# Varying a minibinder against a bacterial thioredoxin

The target was a bacterial thiol reductase thioredoxin: MSNEYTSAEPSRADIDATRGLMVLEFGDAYCSICAAARPAIETAMRTRPEVKHLKIADGRGRPLGRSFGIKLWPTLVFLQDGREVTRLVRPMDDQPIAMALQSLRADVAPA

The starting design was a minibinder of 76 residues: MKFKKLSKKEKYKALKKAFDHFLKHNSGYYDPDDEDKFSDEEIKEEFKFHLRVMLKFFNSPGGDEYFNLFYYYSLQ

Structure prediction before any mutation:
């Protein structure tokens, strides 16, 4: 029901130093486009549960979104070992998100 | 408040007010510190896109709850 975008964002350096697969979703609790996109994002992310999904609040004075050049919400940034592989701006359907997730090939599943 | 019960003009006014408030408080679209900030023309196109999506979303089942959230926020 509620959007759970965190305001306690990691630093860009922390993100760059991560290992494995990650999706950063930039948005805001009061962004209606973000709310409308939520079902597609959740459906697609369920297909790759090993991919870490962080919902980051974006806006004035928030350096992480600035460092990624976020202009529109929601924007999904797809990371492999701290490096951006691709991004999607305002994905409203799960298929493009699932395709972007498939571009992430690193194996990080626990044994 | 029931978004579905509003007239077309009332819906437009409410969405415009909510959008304007959103821009003021969520400056990712219009951040003065961002060299790639949106132009006034781009903001106009953003409103047209927001209007289409919000009309569809707020008229859907459960949409009244989201509308009330955004409307209440726009009054702050």
């Amino acid at each position: 029901m509620s959007n759970e975008y965190t305001s306690a964002e990691p630093s860009r350096a922390d993100i760059d130093a991560t290992r494995g697969l990650m999706v950063l979703e930039f948005g805001d609790a009061y962004c209606s486009i973000c709310a409308a996109a939520r079902p597609a994002i959740e459906t697609a992310m369920r297909t790759r549960p090993e991919v870490k999904h962080l919902k980051i609040a974006d806006g004035r004075g928030r350096p992480l979104g600035r460092s990624f050049g976020i202009k529109l919400w929601p924007t999904l940034v797809f990371l492999q070992d701290g490096r951006e592989v691709t991004r999607l701006v305002r994905p409203m359907d799960d298929q493009p998100i699932a395709m972007a997730l498939q571009s992430l090939r690193a194996d990080v599943a626990p044994a | 408040m029931k978004f579905k019960k509003l007239s077309k003009k009332e819906k437009y006014k409410a969405l415009k007010k909510a959008f304007d408030h959103f821009l003021k408080h969520n400056s990712g679209y219009y951040d003065p510190d961002d060299e790639d900030k949106f132009s006034d023309e781009e903001i106009k196109e953003e409103f047209k896109f927001h209007l289409r999506v919000m009309l569809k979303f707020f008229n859907s089942p459960g949409g009244d709850e989201y509308f009330n959230l955004f409307y209440y926020y726009s009054l702050q």

The site centered on the target's loop residues Tyr30 and Cys31 and the helical residues that follow them, Ser32, Ile33, Ala35 and Ala36. The starting binder covered this stretch with mostly aromatic and aliphatic side chains from three helices. A long binder loop reached the target's Arg60, Arg66, Lys71, Leu72 and Trp73, and both that loop and the second helix met the target's Arg90.

All structures and binding effects described here were computed, and none has been measured in the laboratory. Each variant was made from, and compared with, the best design so far, called the incumbent.

1. F22W, in the binder's first helix, made no appreciable difference in the prediction. Phe22 had rested against the target's Tyr30, Cys31 and Trp73, and the larger tryptophan ring lay against the same residues without finding a new partner. Elsewhere, the backbone of binder Asp36 lost its hydrogen bond to the target's Lys71. The starting design remained the incumbent.

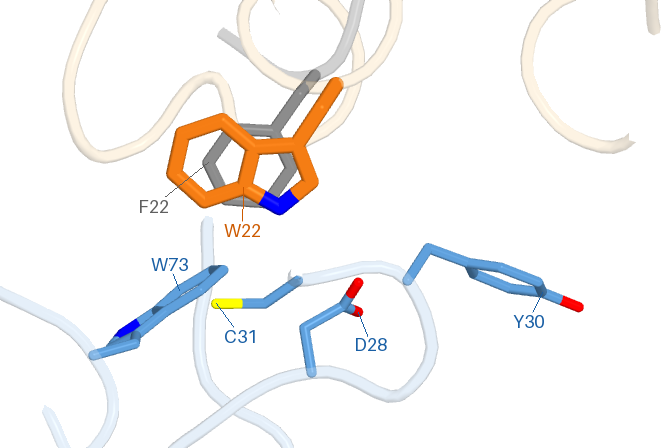
F22W beside the target's Asp28, Tyr30, Cys31 and Trp73, with the old side chain in gray, the new one in orange and target residues in blue. In every panel, a dashed line is a polar contact in that particular model; only those that persist from model to model count as bonds in the text.

2. F22E outperformed the starting design in silico by a wide margin. The position gave up its aromatic packing on the target's Tyr30, Cys31 and Trp73. Instead, glutamate settled against the target's Ser32 and hydrogen-bonded to both its backbone and its side chain. Backbone NH groups near the start of a helix often lack partners, and a carboxylate can accept hydrogen bonds from such a group and a serine hydroxyl together, which probably explains the gain. F22E was carried forward.

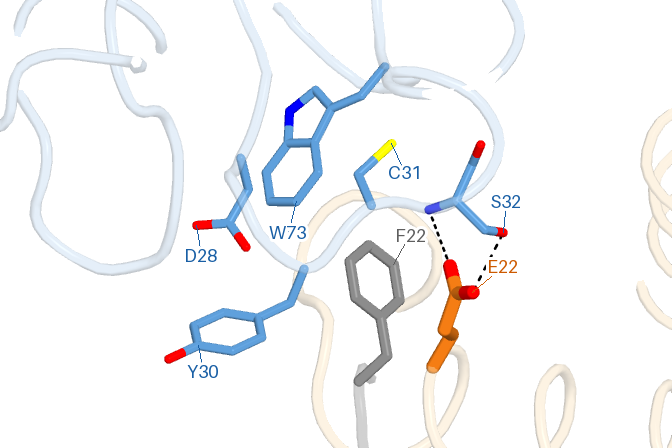
F22E with the target's Asp28, Tyr30, Cys31, Ser32 and Trp73.

3. Y29D, in the binder's long loop, was computed to be unfavorable. Tyr29 had leaned on the target's Arg90 and hydrogen-bonded to it, whereas aspartate formed a salt bridge with the target's Arg66. Binder Phe49 gained contact with target Met92, but binder Ser27 lost its hydrogen bond to the target's Arg60 backbone, and binder Phe70 came off target Cys31. The new charge pair apparently did not repay those losses.

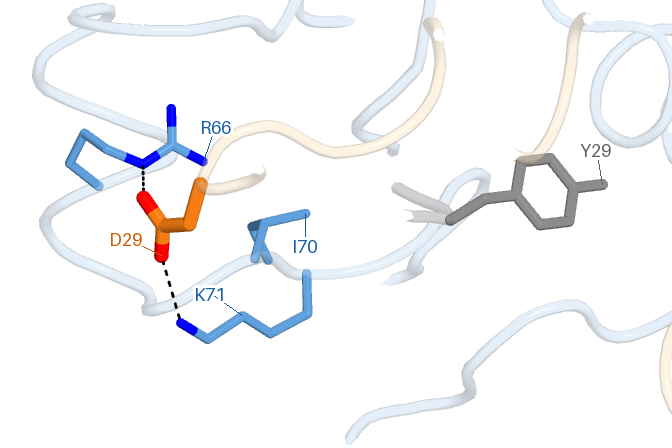
Y29D near the target's Arg66, Ile70 and Lys71, with the old binder laid onto the new pose.

4. With N26R, in the same loop, the design came out behind in the prediction. Asn26 had simply rested on the target's Trp73. Arginine kept that contact, touched target Cys31, formed a salt bridge with target Asp28 and hydrogen-bonded to the target's Tyr30 backbone. However, binder Phe70 lost its packing on the target's Tyr30 and Cys31. The arginine may have won its contacts at the expense of more useful ones, and it was not kept.

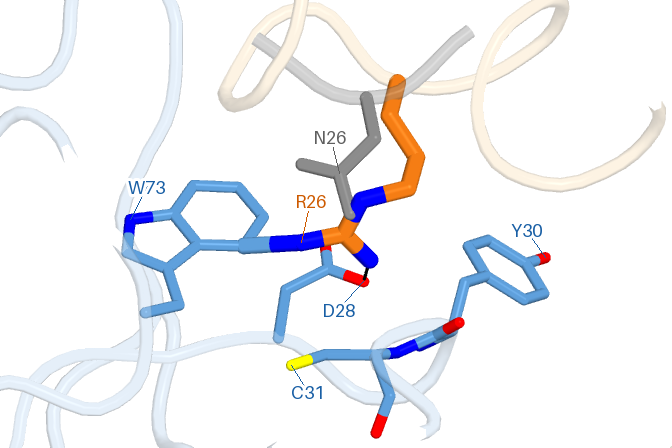
N26R alongside the target's Asp28, Tyr30, Cys31 and Trp73.

5. E22S was predicted to diminish binding sharply. Glutamate's hydrogen bonds and packing with the target's Ser32 all disappeared, and serine only grazed the target's Tyr30. Serine can form hydrogen bonds too, but it is short and uncharged. Together with the aromatic residues already seen here, this suggested that the position needed glutamate's reach, and perhaps its charge, more than polarity or bulk alone. Glu22 stayed.

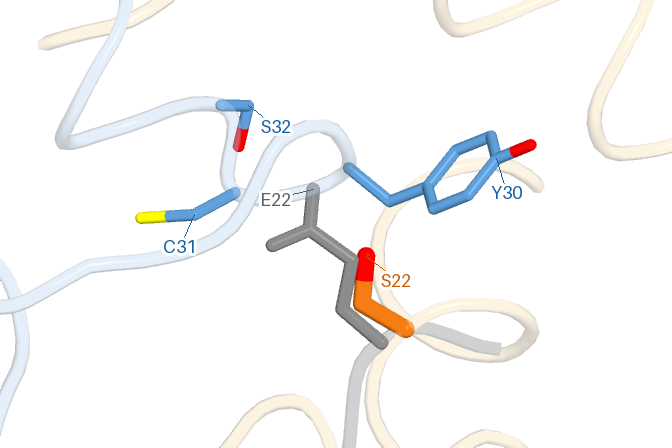
E22S next to the target's Tyr30, Cys31 and Ser32.

6. E46A, in the second helix, underperformed the incumbent in silico. Glu46 had formed a salt bridge with the target's Arg90, while alanine reached that residue only through a hydrogen bond from its own backbone. Binder Ser27 also lost its hydrogen bond to the target's Arg60 backbone. The cost could have come from the missing charge pair, the change in the loop or both, so the salt bridge's own worth remained uncertain.

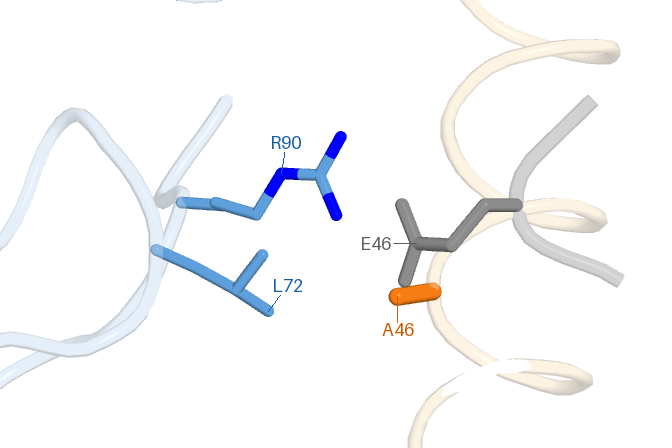
E46A with the target's Leu72 and Arg90.

7. Further along that helix, V53A was computed to be unfavorable. Valine had fitted against the target's Ile33 and Met92, both nonpolar, and alanine scarcely reached either. Removing the branched side chain probably left this hydrophobic patch poorly covered, with nothing gained in exchange. The incumbent kept Val53.

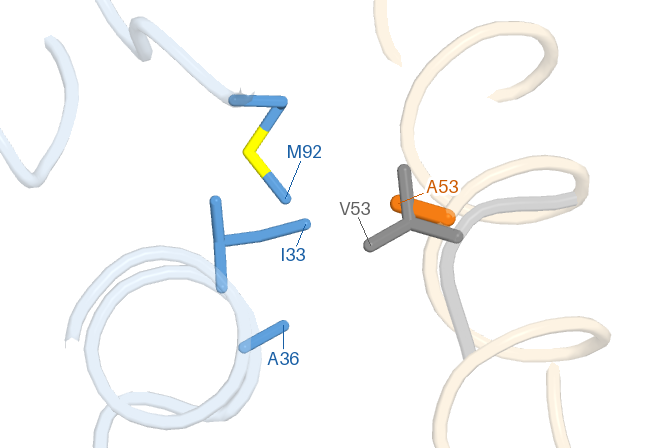
V53A facing the target's Ile33, Ala36 and Met92.

8. The loop mutation P32E came out behind in the prediction. Pro32 had only brushed the target's Arg60, and glutamate made no lasting contact with the target, despite carrying the opposite charge to that arginine. So small a change in contacts does not explain the result. Proline restricts the backbone and may have helped hold the loop's shape, and it stayed in the design.

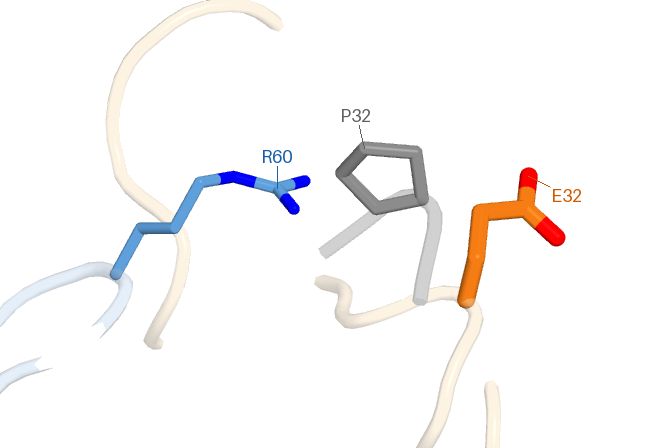
P32E and the target's Arg60.

9. A18I, in the first helix, was predicted to boost binding. Ala18 had made no consistent contact with the target, and isoleucine just reached the edge of the target's Ser32. Meanwhile, binder Ser27 lost its hydrogen bond to the target's Arg60 backbone. These contacts offer little explanation, although the larger nonpolar side chain might have improved packing within the binder beside the interface. The variant became the incumbent, carrying A18I and F22E.

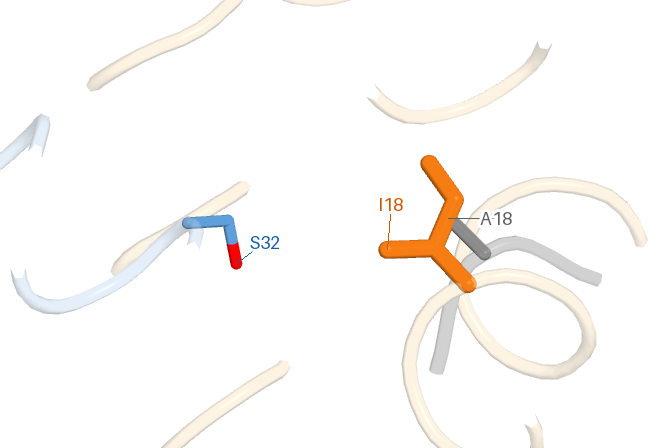
A18I beside the target's Ser32.

10. N26Y finished about level with the new incumbent in silico. Tyrosine preserved asparagine's contact with the target's Trp73, extended onto Leu72 and hydrogen-bonded to Arg90. Nearby, binder His25 met target Trp73, and the binder's own Tyr30 lay against target Arg60 and hydrogen-bonded to its backbone. Binder Asp33, however, lost its salt bridge with that arginine. Gains and losses may have canceled, and the mutation was not adopted.

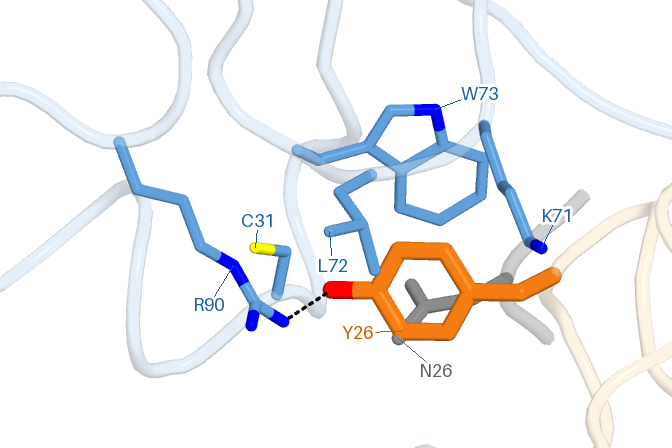
N26Y among the target's Cys31, Lys71, Leu72, Trp73 and Arg90.

11. H50S, in the second helix, was computed to be roughly neutral. His50 had hydrogen-bonded to the target's Ser32 and pressed against Ile33, whereas serine had no stable contact with the target. The salt bridge from binder Asp33 to target Arg60 went as well. Why these losses cost so little was unclear, though other binder residues around the target's Ser32 and Ile33 may have made histidine dispensable. The incumbent was unchanged.

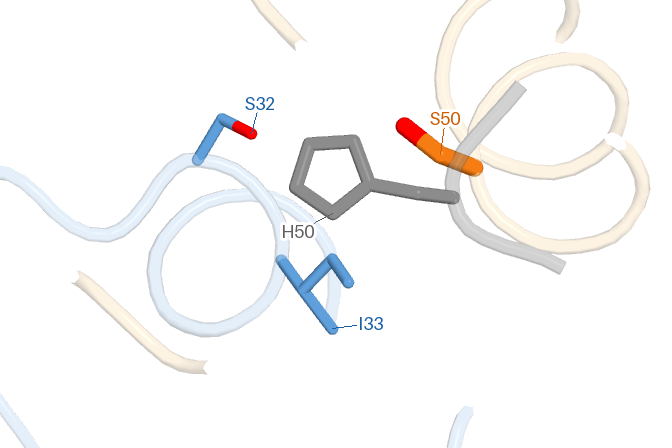
H50S near the target's Ser32 and Ile33.

12. N26G came out ahead in the prediction. Glycine retained only a trace of asparagine's contact with the target's Trp73, but the surrounding loop engaged differently. Backbone-to-backbone hydrogen bonds formed between binder Gly28 and target Trp73 and between binder Tyr30 and target Lys71, while binder Ser27 settled on target Tyr30. In exchange, binder Asp36 lost its backbone hydrogen bond to target Lys71, and binder Phe38 left target Leu72. Glycine allows backbone angles that are difficult for other residues, which plausibly let the loop pair with the target's main chain. N26G joined A18I and F22E in the incumbent.

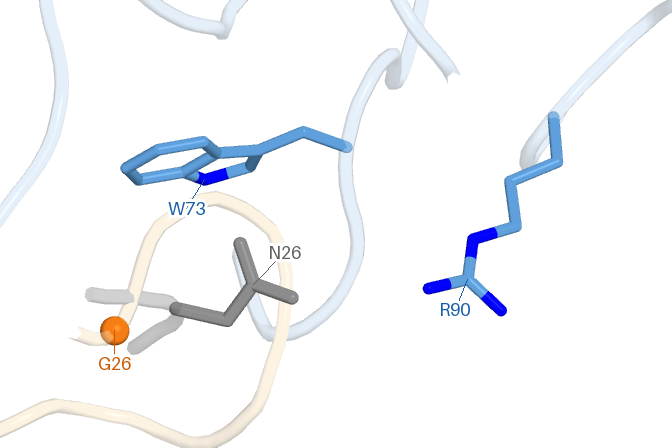
N26G with the target's Trp73 and Arg90.

13. E46G left predicted binding essentially unchanged. The salt bridge to the target's Arg90 vanished, and glycine made no persistent contact in its place. In the loop, binder Asp31 gained contact with target Arg60, and binder Phe38 returned to target Leu72. Alanine at position 46 had come with a lost loop contact in an earlier incumbent, so the cost of removing glutamate seemed to depend on how the rest of the interface responded. Glu46 was retained.

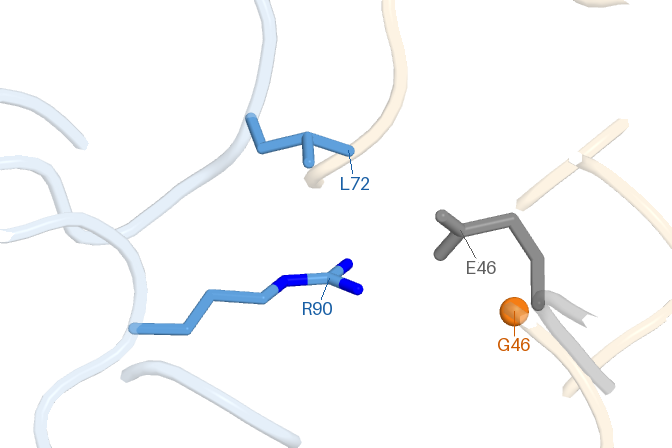
E46G beside the target's Leu72 and Arg90.

14. The loop variant S27V performed about as well as the incumbent in silico. Serine had touched the target's Tyr30, and valine spread that contact to the target's Cys31 and Trp73. A small hydrophobic side chain is a reasonable match for these aromatic and sulfur-containing neighbors, and the contacts do not show why it brought no advantage. Ser27 remained.

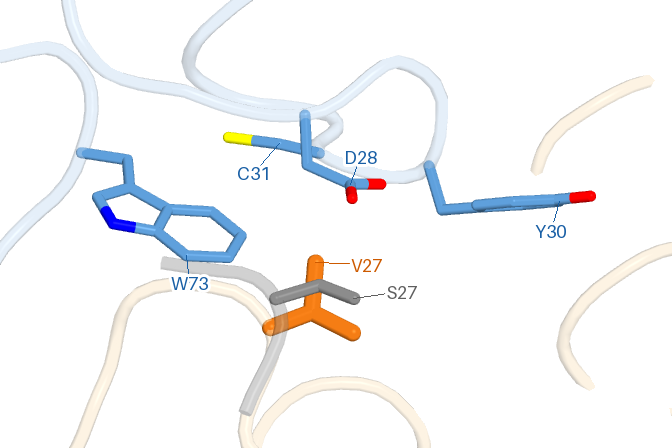
S27V alongside the target's Asp28, Tyr30, Cys31 and Trp73.

15. F49W, in the second helix, came out neither ahead nor behind in the prediction. Phenylalanine and tryptophan both lay against the target's Ile33 and Arg90. An aromatic face suits an aliphatic side chain as well as arginine's long stem and flat tip, and the smaller ring presumably covered the useful surface already. The incumbent kept Phe49.

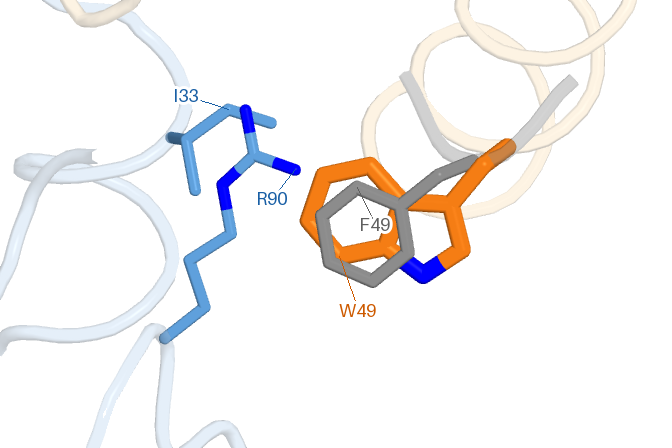
F49W with the target's Ile33 and Arg90.

16. In the third helix, F70Y was computed to have little effect. Tyrosine maintained the ring's packing across the target's Tyr30, Cys31, Ser32 and Ala35, and added a hydrogen bond to the target's Ala29 backbone. A hydroxyl must give up interactions with water to make such a bond, which may be why the addition yielded no net benefit. It was not carried forward.

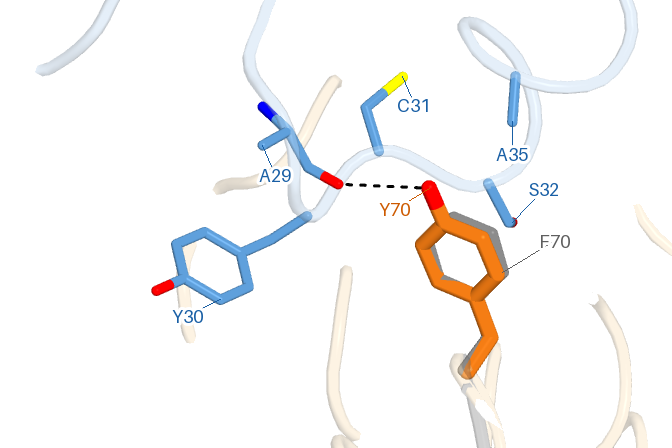
F70Y against the target's Ala29, Tyr30, Cys31, Ser32 and Ala35.

17. H50Y roughly matched the incumbent in the prediction. Like histidine, tyrosine hydrogen-bonded to the target's Ser32 and rested on Ile33. Since serine had earlier dropped those contacts without an evident penalty, position 50 appeared tolerant of quite different side chains. His50 stayed in place.

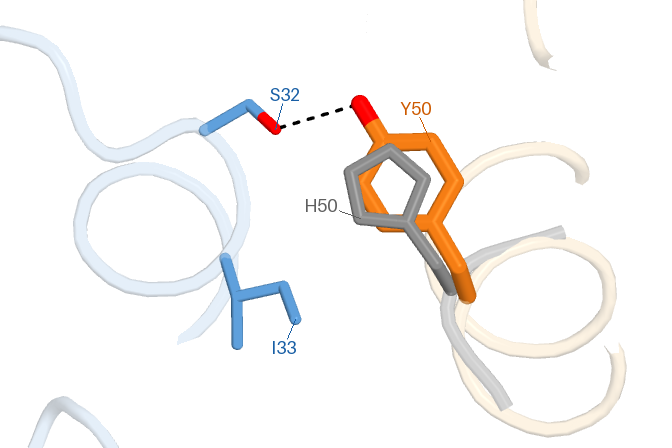
H50Y next to the target's Ser32 and Ile33.

The best design overall was variant 12, which combined A18I, F22E and N26G. It came out far ahead of the start in the prediction, and its interface was modeled with confidence.

Its sequence was: MKFKKLSKKEKYKALKKIFDHELKHGSGYYDPDDEDKFSDEEIKEEFKFHLRVMLKFFNSPGGDEYFNLFYYYSLQ

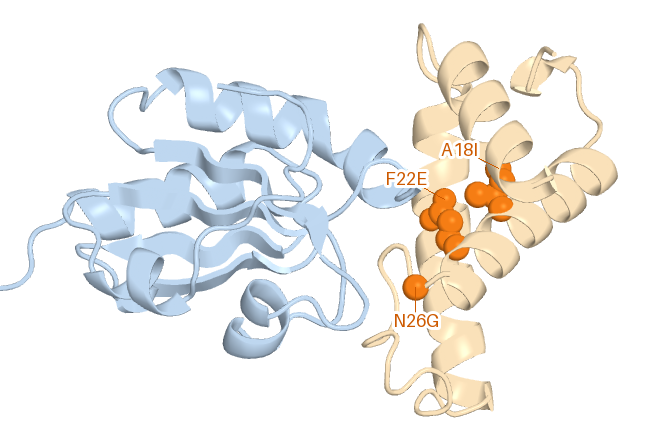
The whole final complex, with the target in pale blue, the binder in pale orange and the changed residues from A18I, F22E and N26G as orange spheres.

Against this target, the predictions most strongly favored glutamate at binder position 22, where it could hydrogen-bond to the backbone and side chain of the target's Ser32. They also favored glycine at position 26, probably to let the loop pair with the target's backbone at Lys71 and Trp73, and isoleucine over alanine at position 18, for less obvious reasons. Nonpolar packing surrounded these polar contacts, with binder Val53 on target Met92, an aromatic ring at position 49 on target Ile33 and Arg90, and another at position 70 across target Tyr30 to Ser32. Binder Met54, Phe57, Tyr66 and Tyr73 completed that surface but were never varied.

The predictions argued against serine or an aromatic ring in place of binder Glu22, against shrinking Val53, and against the charged loop mutations N26R, Y29D and P32E. Glutamate was the safer choice at position 46, opposite the target's Arg90, although its value seemed to depend on context, while positions 27 and 50 tolerated the replacements tried. Larger rings and extra hydrogen bonds did not reliably improve predicted binding, so each new contact had to be weighed against what the rest of the interface gave up.